The target is a phage tail assembly protein from Parasutterella: MELVYPLKFGEETITNIEFKRPKQKLIRKLGYPFALKEDGEVRFFPDIVARYISELAALPMSVVDEMDAEDVLSASAEIVSFFGKDRPMVS

The starting design is a 67-residue minibinder: SLRAIFEFARNQYNFASRLLISELREMAEGEAEDAEDEEESRKFVKDLKKHLAFLDRFIKRLAKKLQ

Predicted structure:
Amino acid sequence: MELVYPLKFGEETITNIEFKRPKQKLIRKLGYPFALKEDGEVRFFPDIVARYISELAALPMSVVDEMDAEDVLSASAEIVSFFGKDRPMVS
Amino acid sequence: SLRAIFEFARNQYNFASRLLISELREMAEGEAEDAEDEEESRKFVKDLKKHLAFLDRFIKRLAKKLQ
Repeated sequence: MELVYPLKFGEETITNIEFKRPKQKLIRKLGYPFALKEDGEVRFFPDIVARYISELAALPMSVVDEMDAEDVLSASAEIVSFFGKDRPMVS
Repeated sequence: SLRAIFEFARNQYNFASRLLISELREMAEGEAEDAEDEEESRKFVKDLKKHLAFLDRFIKRLAKKLQ
């Protein structure tokens, strides 16, 4: 995933992050990062999503906390895709 | 679209079902490291069963709308 707003990590600039797939133990530990509402919309839990980004991209939470909201939303979408093949409400 | 929501819900059901079956198998085989891990597994199973129950109702409701 390419970042719209690059991150600083020490002297480094991060322009791209890659997510590994979550193993079952991680899902058990962190819980589901989203909920499916009665109307079919997906609601993300921001604090859980941040933990998934940190674990799956191997980034410190302090770096994840500096991510732009647009990039967090994109990351949320990628993370949700690990819980199945397709998404409802795809436009 | 309503069809896309239906397919997503079915995919979520299948994924959660596989997690539940895998977790139950691990518990039956005594794979837990300690009592804390075992309690974590029981909570996860309970949460997965609730999630699956919701998905089952939701999928059935959507299937009727798609008739």

The site combines a helical patch of the target (Q24, I27, R28), a nearby loop residue (Y32), strands and their connecting turn (F34 to V42), and a loop around F83. The binder lays two helices across it. Every structure and binding effect here is computed, and none was measured. Replacements are always in the binder, and each candidate is built on the current lead, initially the starting design.

The first candidate changes A to L at position 16, where the first helix just grazes the target's Y32. Calculations indicate that this strongly disfavors complex formation. No reliable pose emerges, perhaps because leucine needs more room than this spot offers.

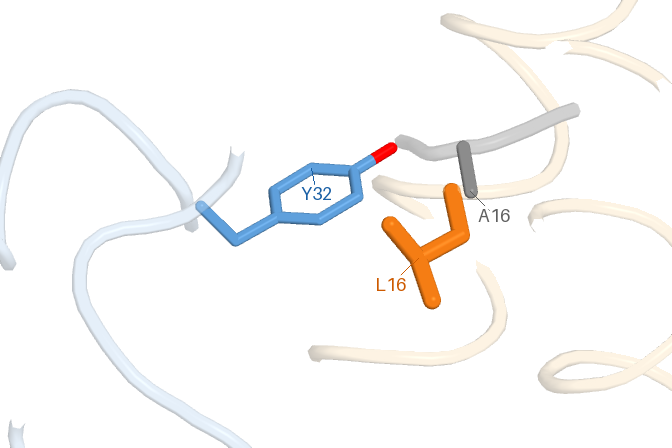
A to L at position 16 beside Y32, with the old side chain gray, the new one orange and target residues blue. Dashes in these pictures mark polar contacts in a single prediction; the discussion ignores those that don't recur across predictions.

Next come Q to D at position 12, H to V at 51, F to L at 58 and R to T at 61. Q12 lies against the target's F34 and F83 and hydrogen-bonds to the F83 backbone. H51 touches Y32, F58 touches L36 and G40, and R61 forms a salt bridge with E38. Judged against the current lead, the predicted hold is far looser. The pose is uncertain and no replacement can be singled out, though aspartate lacks glutamine's hydrogen-bond donor and threonine cannot form a salt bridge.

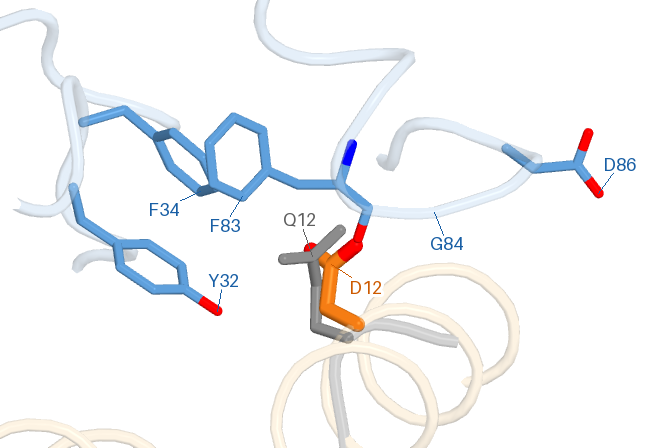
Q to D at position 12, overlaid on the lead's pose near target residues F34 and F83.

Another candidate tries N to F at position 11, A to E at 16, S to R at 41 and L to V at 55. The originals only brush the target, at F83 and D86, Y32, R28 and L36 respectively. The prediction flags a large possible loss of affinity. There is no dependable pose to inspect, but position 16 has again grown, and R41 may put positive charge near the target's R28.

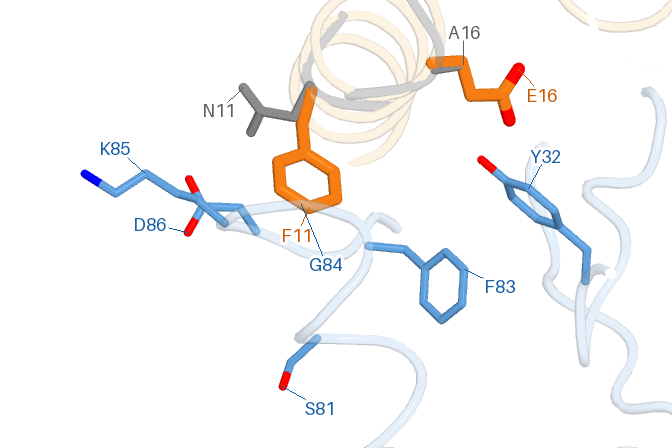
N to F at position 11 and A to E at 16, overlaid on the lead's pose near target residues Y32 and F83 to D86.

Now take E to M at position 26 and A to I at 32. The binder's E26 forms a salt bridge with R28, while A32, in a loop, has no lasting contact. This binder is predicted to bind more strongly, and it becomes the current lead. M26 rests against the target's Q24 and I32 grazes R28. The binder's F15 also gains contact with F82, and L19 gains a backbone hydrogen bond to Q24. Closer packing may outweigh an exposed salt bridge, though the two replacements cannot be separated.

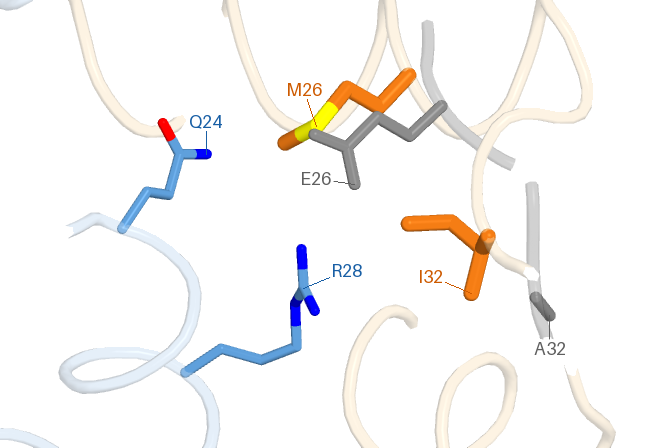
E to M at position 26 and A to I at 32, with target residues Q24 and R28.

The following candidate pairs A to D at position 16 with D to E at 37, sites that lightly touch the target's Y32 and R28. Modelled binding deteriorates sharply. No trustworthy pose results, and the suspicion grows that position 16 needs to stay small.

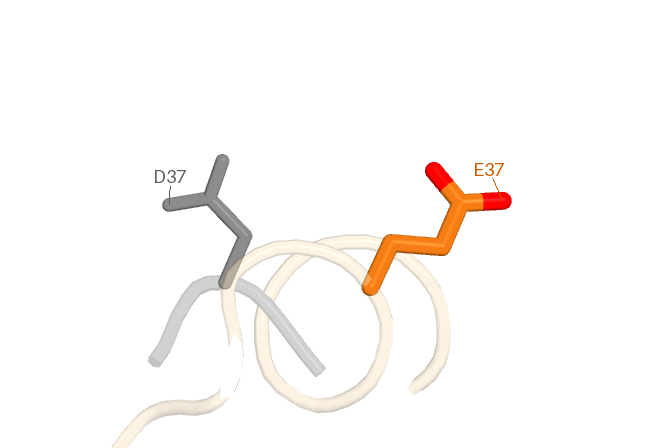
D to E at position 37, overlaid on the lead's pose, with no target residue close enough to draw.

F to L at position 58 returns, this time alone. In the current lead, this second-helix ring sits against the target's D39 and G40. Predicted binding goes up, and the replacement is kept. Leucine only skims L36, K37, E38 and G40, but the binder's I5 now reaches G40 and its F15 reaches G84. A smaller side chain may let the first helix settle closer.

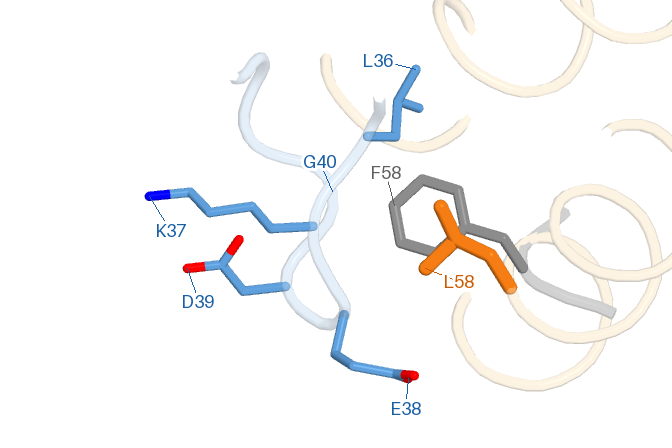
F to L at position 58, beside target residues L36 to G40.

Then come N to Y at position 11, which lies against the target's G84, and A to V at 16, still grazing Y32. The calculations weigh heavily against this complex. They give no reliable pose; even valine may crowd position 16, although the tyrosine could also be responsible.

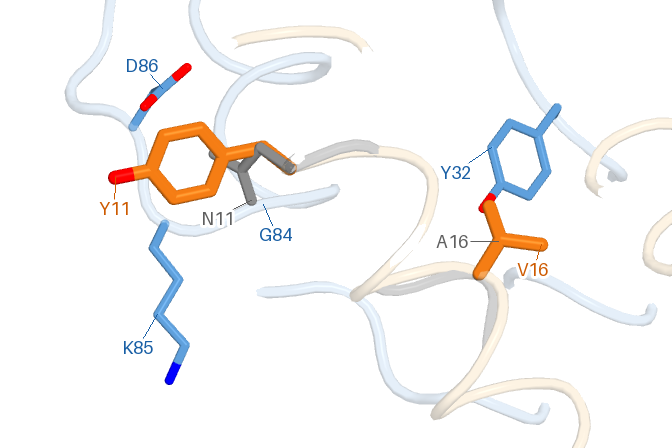
N to Y at position 11 and A to V at 16, overlaid on the lead's pose near target residues Y32 and G84 to D86.

The next set is A to R at position 9, F to E at 15, L to E at 19 and F to Y at 54. A9 has no regular partner. F15 touches the target's I27, F83 and G84, L19 touches Q24 and I27, and F54 covers L36 to E38. The expected hold is much looser than the lead's. No convincing pose is found, plausibly because burying two carboxylates against a largely nonpolar patch is costly.

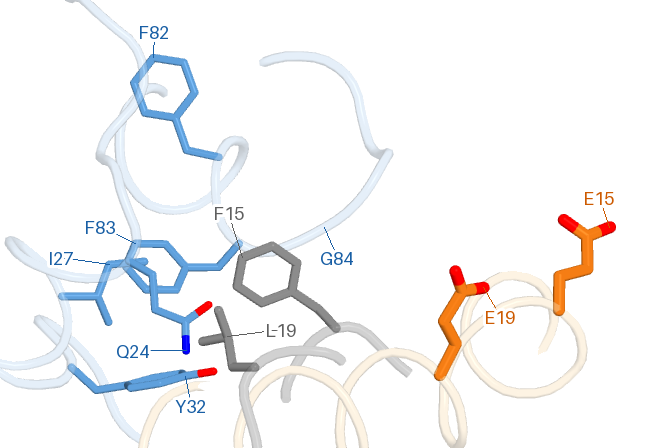
F to E at position 15 and L to E at 19, overlaid on the lead's pose near target residues Q24, I27 and F83.

Consider R to Q at position 10, N to D at 11, E to D at 40 and H to N at 51. R10 makes no steady contact, while the others lie against the target's G84, R28 and Y32 respectively. The prediction points to an affinity gain, and all four enter the current lead. D11 keeps G84 and adds a hydrogen bond to the K85 backbone, a natural partner for a carboxylate. D40 stays on R28, N51 only grazes Y32, and Q10 remains free. Elsewhere, the binder's L58 settles onto L36 and F8 loses contact with V80. The new hydrogen bond may help, but the credit belongs to the group.

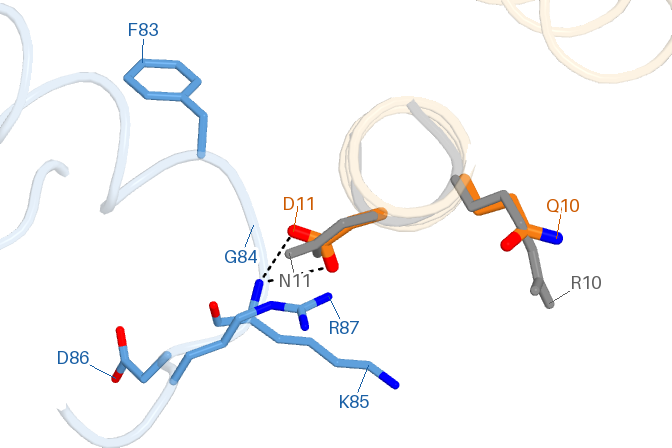
N to D at position 11 and R to Q at 10, with target residues F83 to R87.

Another candidate makes I to V at position 21, D to E at 37, D to E at 40 and N to P at 51. I21 has no stable contact, D37 brushes the target's K25 and R28, D40 rests on R28, and N51 grazes Y32. This binder is predicted to bind far more weakly. Its pose is unresolved, and a proline disrupting the second helix is a likely cause.

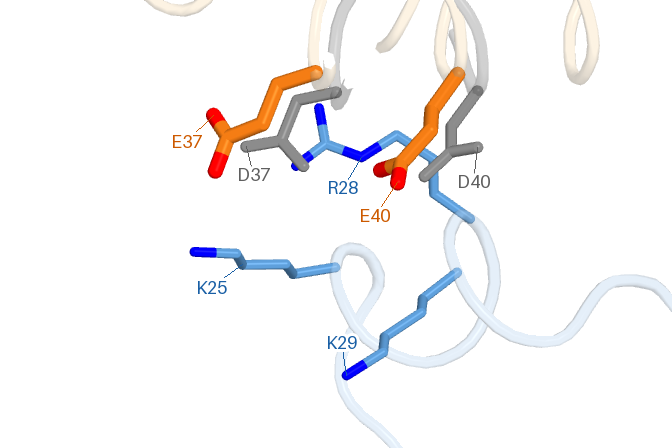
D to E at positions 37 and 40, with target residues K25, R28 and K29.

Next are F to Y at position 8, which touches the target's L36 and V42, and D to S at 11, which meets G84 and the K85 backbone. Computed binding is essentially unchanged, so the lead stays. Y8 keeps L36 but loses V42, and S11 loses G84 but keeps the hydrogen bond. A small hydrogen-bonding side chain may suffice at position 11.

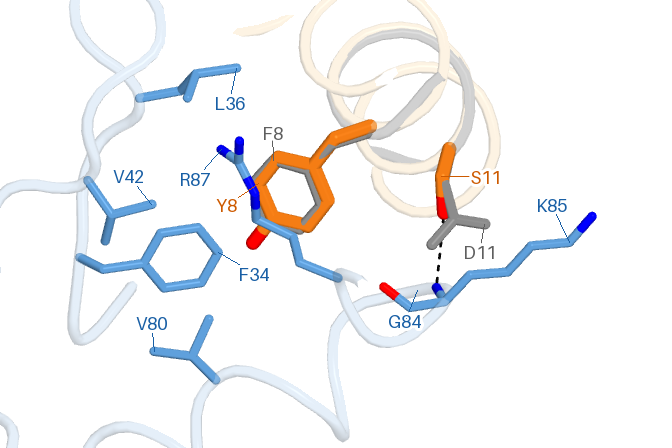
F to Y at position 8 and D to S at 11, with target residues including L36, V42 and K85.

Now I becomes P at position 5, beside the target's G40, and F becomes Y at 15, against F83 and G84. Predicted binding is about level, and neither is adopted. P5 barely reaches G40, while Y15 preserves the ring's contacts. Proline is probably easier to accommodate near the start of a helix.

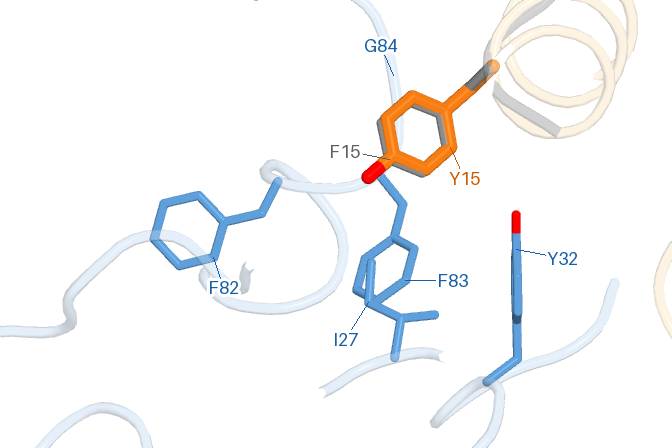
F to Y at position 15, with target residues including F83 and G84.

The following candidate puts M in place of F at position 15, on the target's F83 and G84, and of L at 58, on L36. Calculations indicate that this disfavors complex formation. M58 keeps L36, but M15 retains only F83. The binder's D11 loses G84 and its bond to K85, and M26 leaves Q24. A flat ring at 15 may brace the first helix better than a flexible chain, though M58 could contribute.

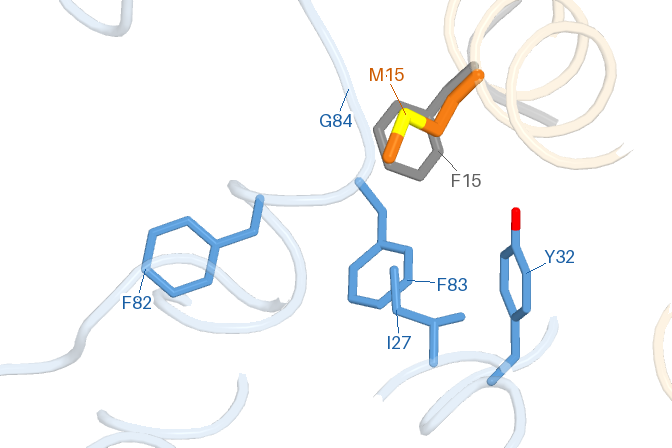
F to M at position 15, with target residues including I27, F83 and G84.

Then come D to E at position 40, on the target's R28, and N to L at 51, just touching Y32. The predicted hold is about as firm as the lead's, which remains in place. E40 keeps R28 and L51 makes fuller contact with Y32, to no evident benefit. This makes E40 an unlikely culprit in the earlier candidate carrying P51.

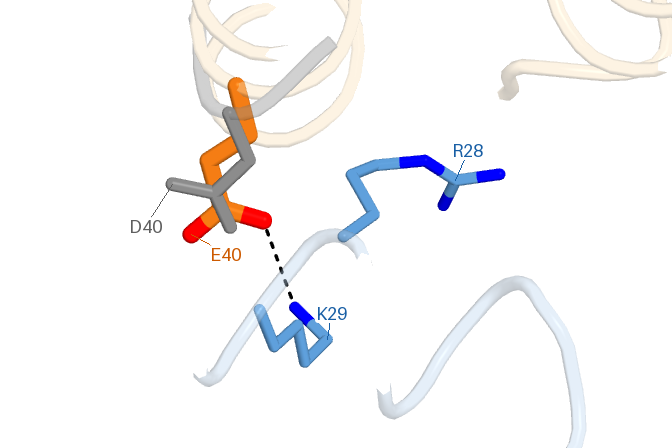
D to E at position 40, with target residues R28 and K29.

Take E to K at position 7, which has no steady contact, and F to Y at 44, which lies against the target's I27 and R28. The model flags a large possible loss of affinity. K7 still has no partner. Y44 keeps the old contacts and adds packing and a hydrogen bond with Q24, but the binder's S22 loses its bond to Q24 and M26 loses its contact there. The new hydroxyl may displace better partners, although the charge reversal could matter too.

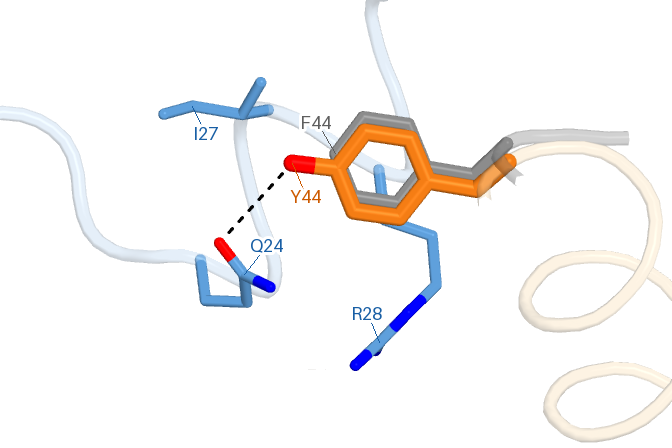
F to Y at position 44, with target residues Q24, I27 and R28.

Another set is F to L at position 8, M to Y at 26, D to I at 40 and F to M at 54. The originals touch the target's L36 and V42, Q24, R28, and L36 to E38 respectively. This binder is expected to bind much more weakly. L8 loses V42, Y26 trades Q24 for R28, I40 only brushes R28, and M54 loses L36. New salt bridges, from the binder's D37 to R28 and R57 to E38, apparently cannot offset the lost packing.

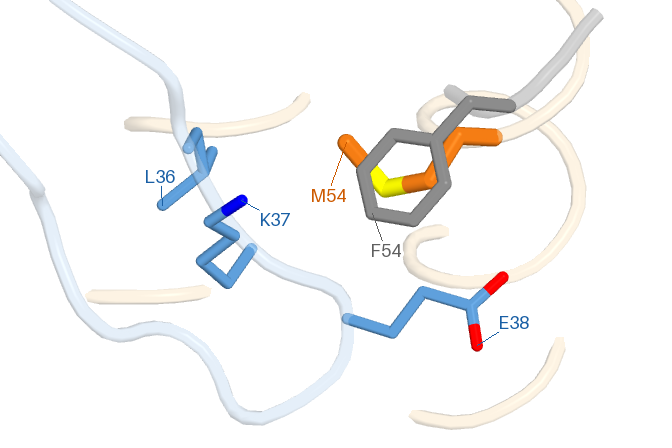
F to M at position 54, with target residues L36, K37 and E38.

The best design overall carries Q10, D11, M26, I32, D40, N51 and L58. It has a confidently modelled interface and is predicted to bind far better than the start: SLRAIFEFAQDQYNFASRLLISELRMMAEGEIEDAEDEEDSRKFVKDLKKNLAFLDRLIKRLAKKLQ

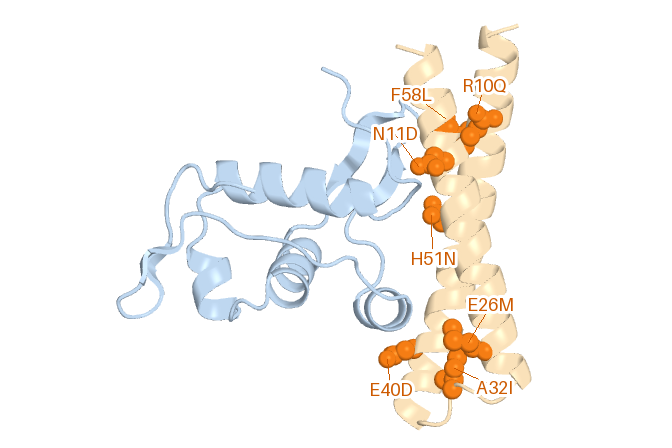
The final complex, with the target pale blue, the binder pale orange and side chains that differ from the start as orange spheres.

For this target, the predictions favor a nonpolar core with well-placed polar edges. They support aromatic rings at binder position 8 against L36 and V42, at 15 against F83 and G84, at 44 against I27 and R28, and at 54 against L36 to E38. Leucine suits 19, beside Q24, I27 and Y32, and is preferred to phenylalanine at 58, by L36.

Around that core, the best model has Q12 and a small polar residue at 11 bonding to the backbone at the target's F83 and K85. The binder's S22, E23 and M26 surround Q24, E23 also pairs with R28, and R61 bonds to the E38 backbone. Position 40 accepts either acid, and 51 appears fairly tolerant.

The predictions argue most consistently against anything larger than alanine at 16. With less certainty, since these replacements came in groups, they also discourage charges at 15 and 19, methionine at 15, tyrosine at 44, smaller side chains at 8 and 54, and proline in the middle of the second helix.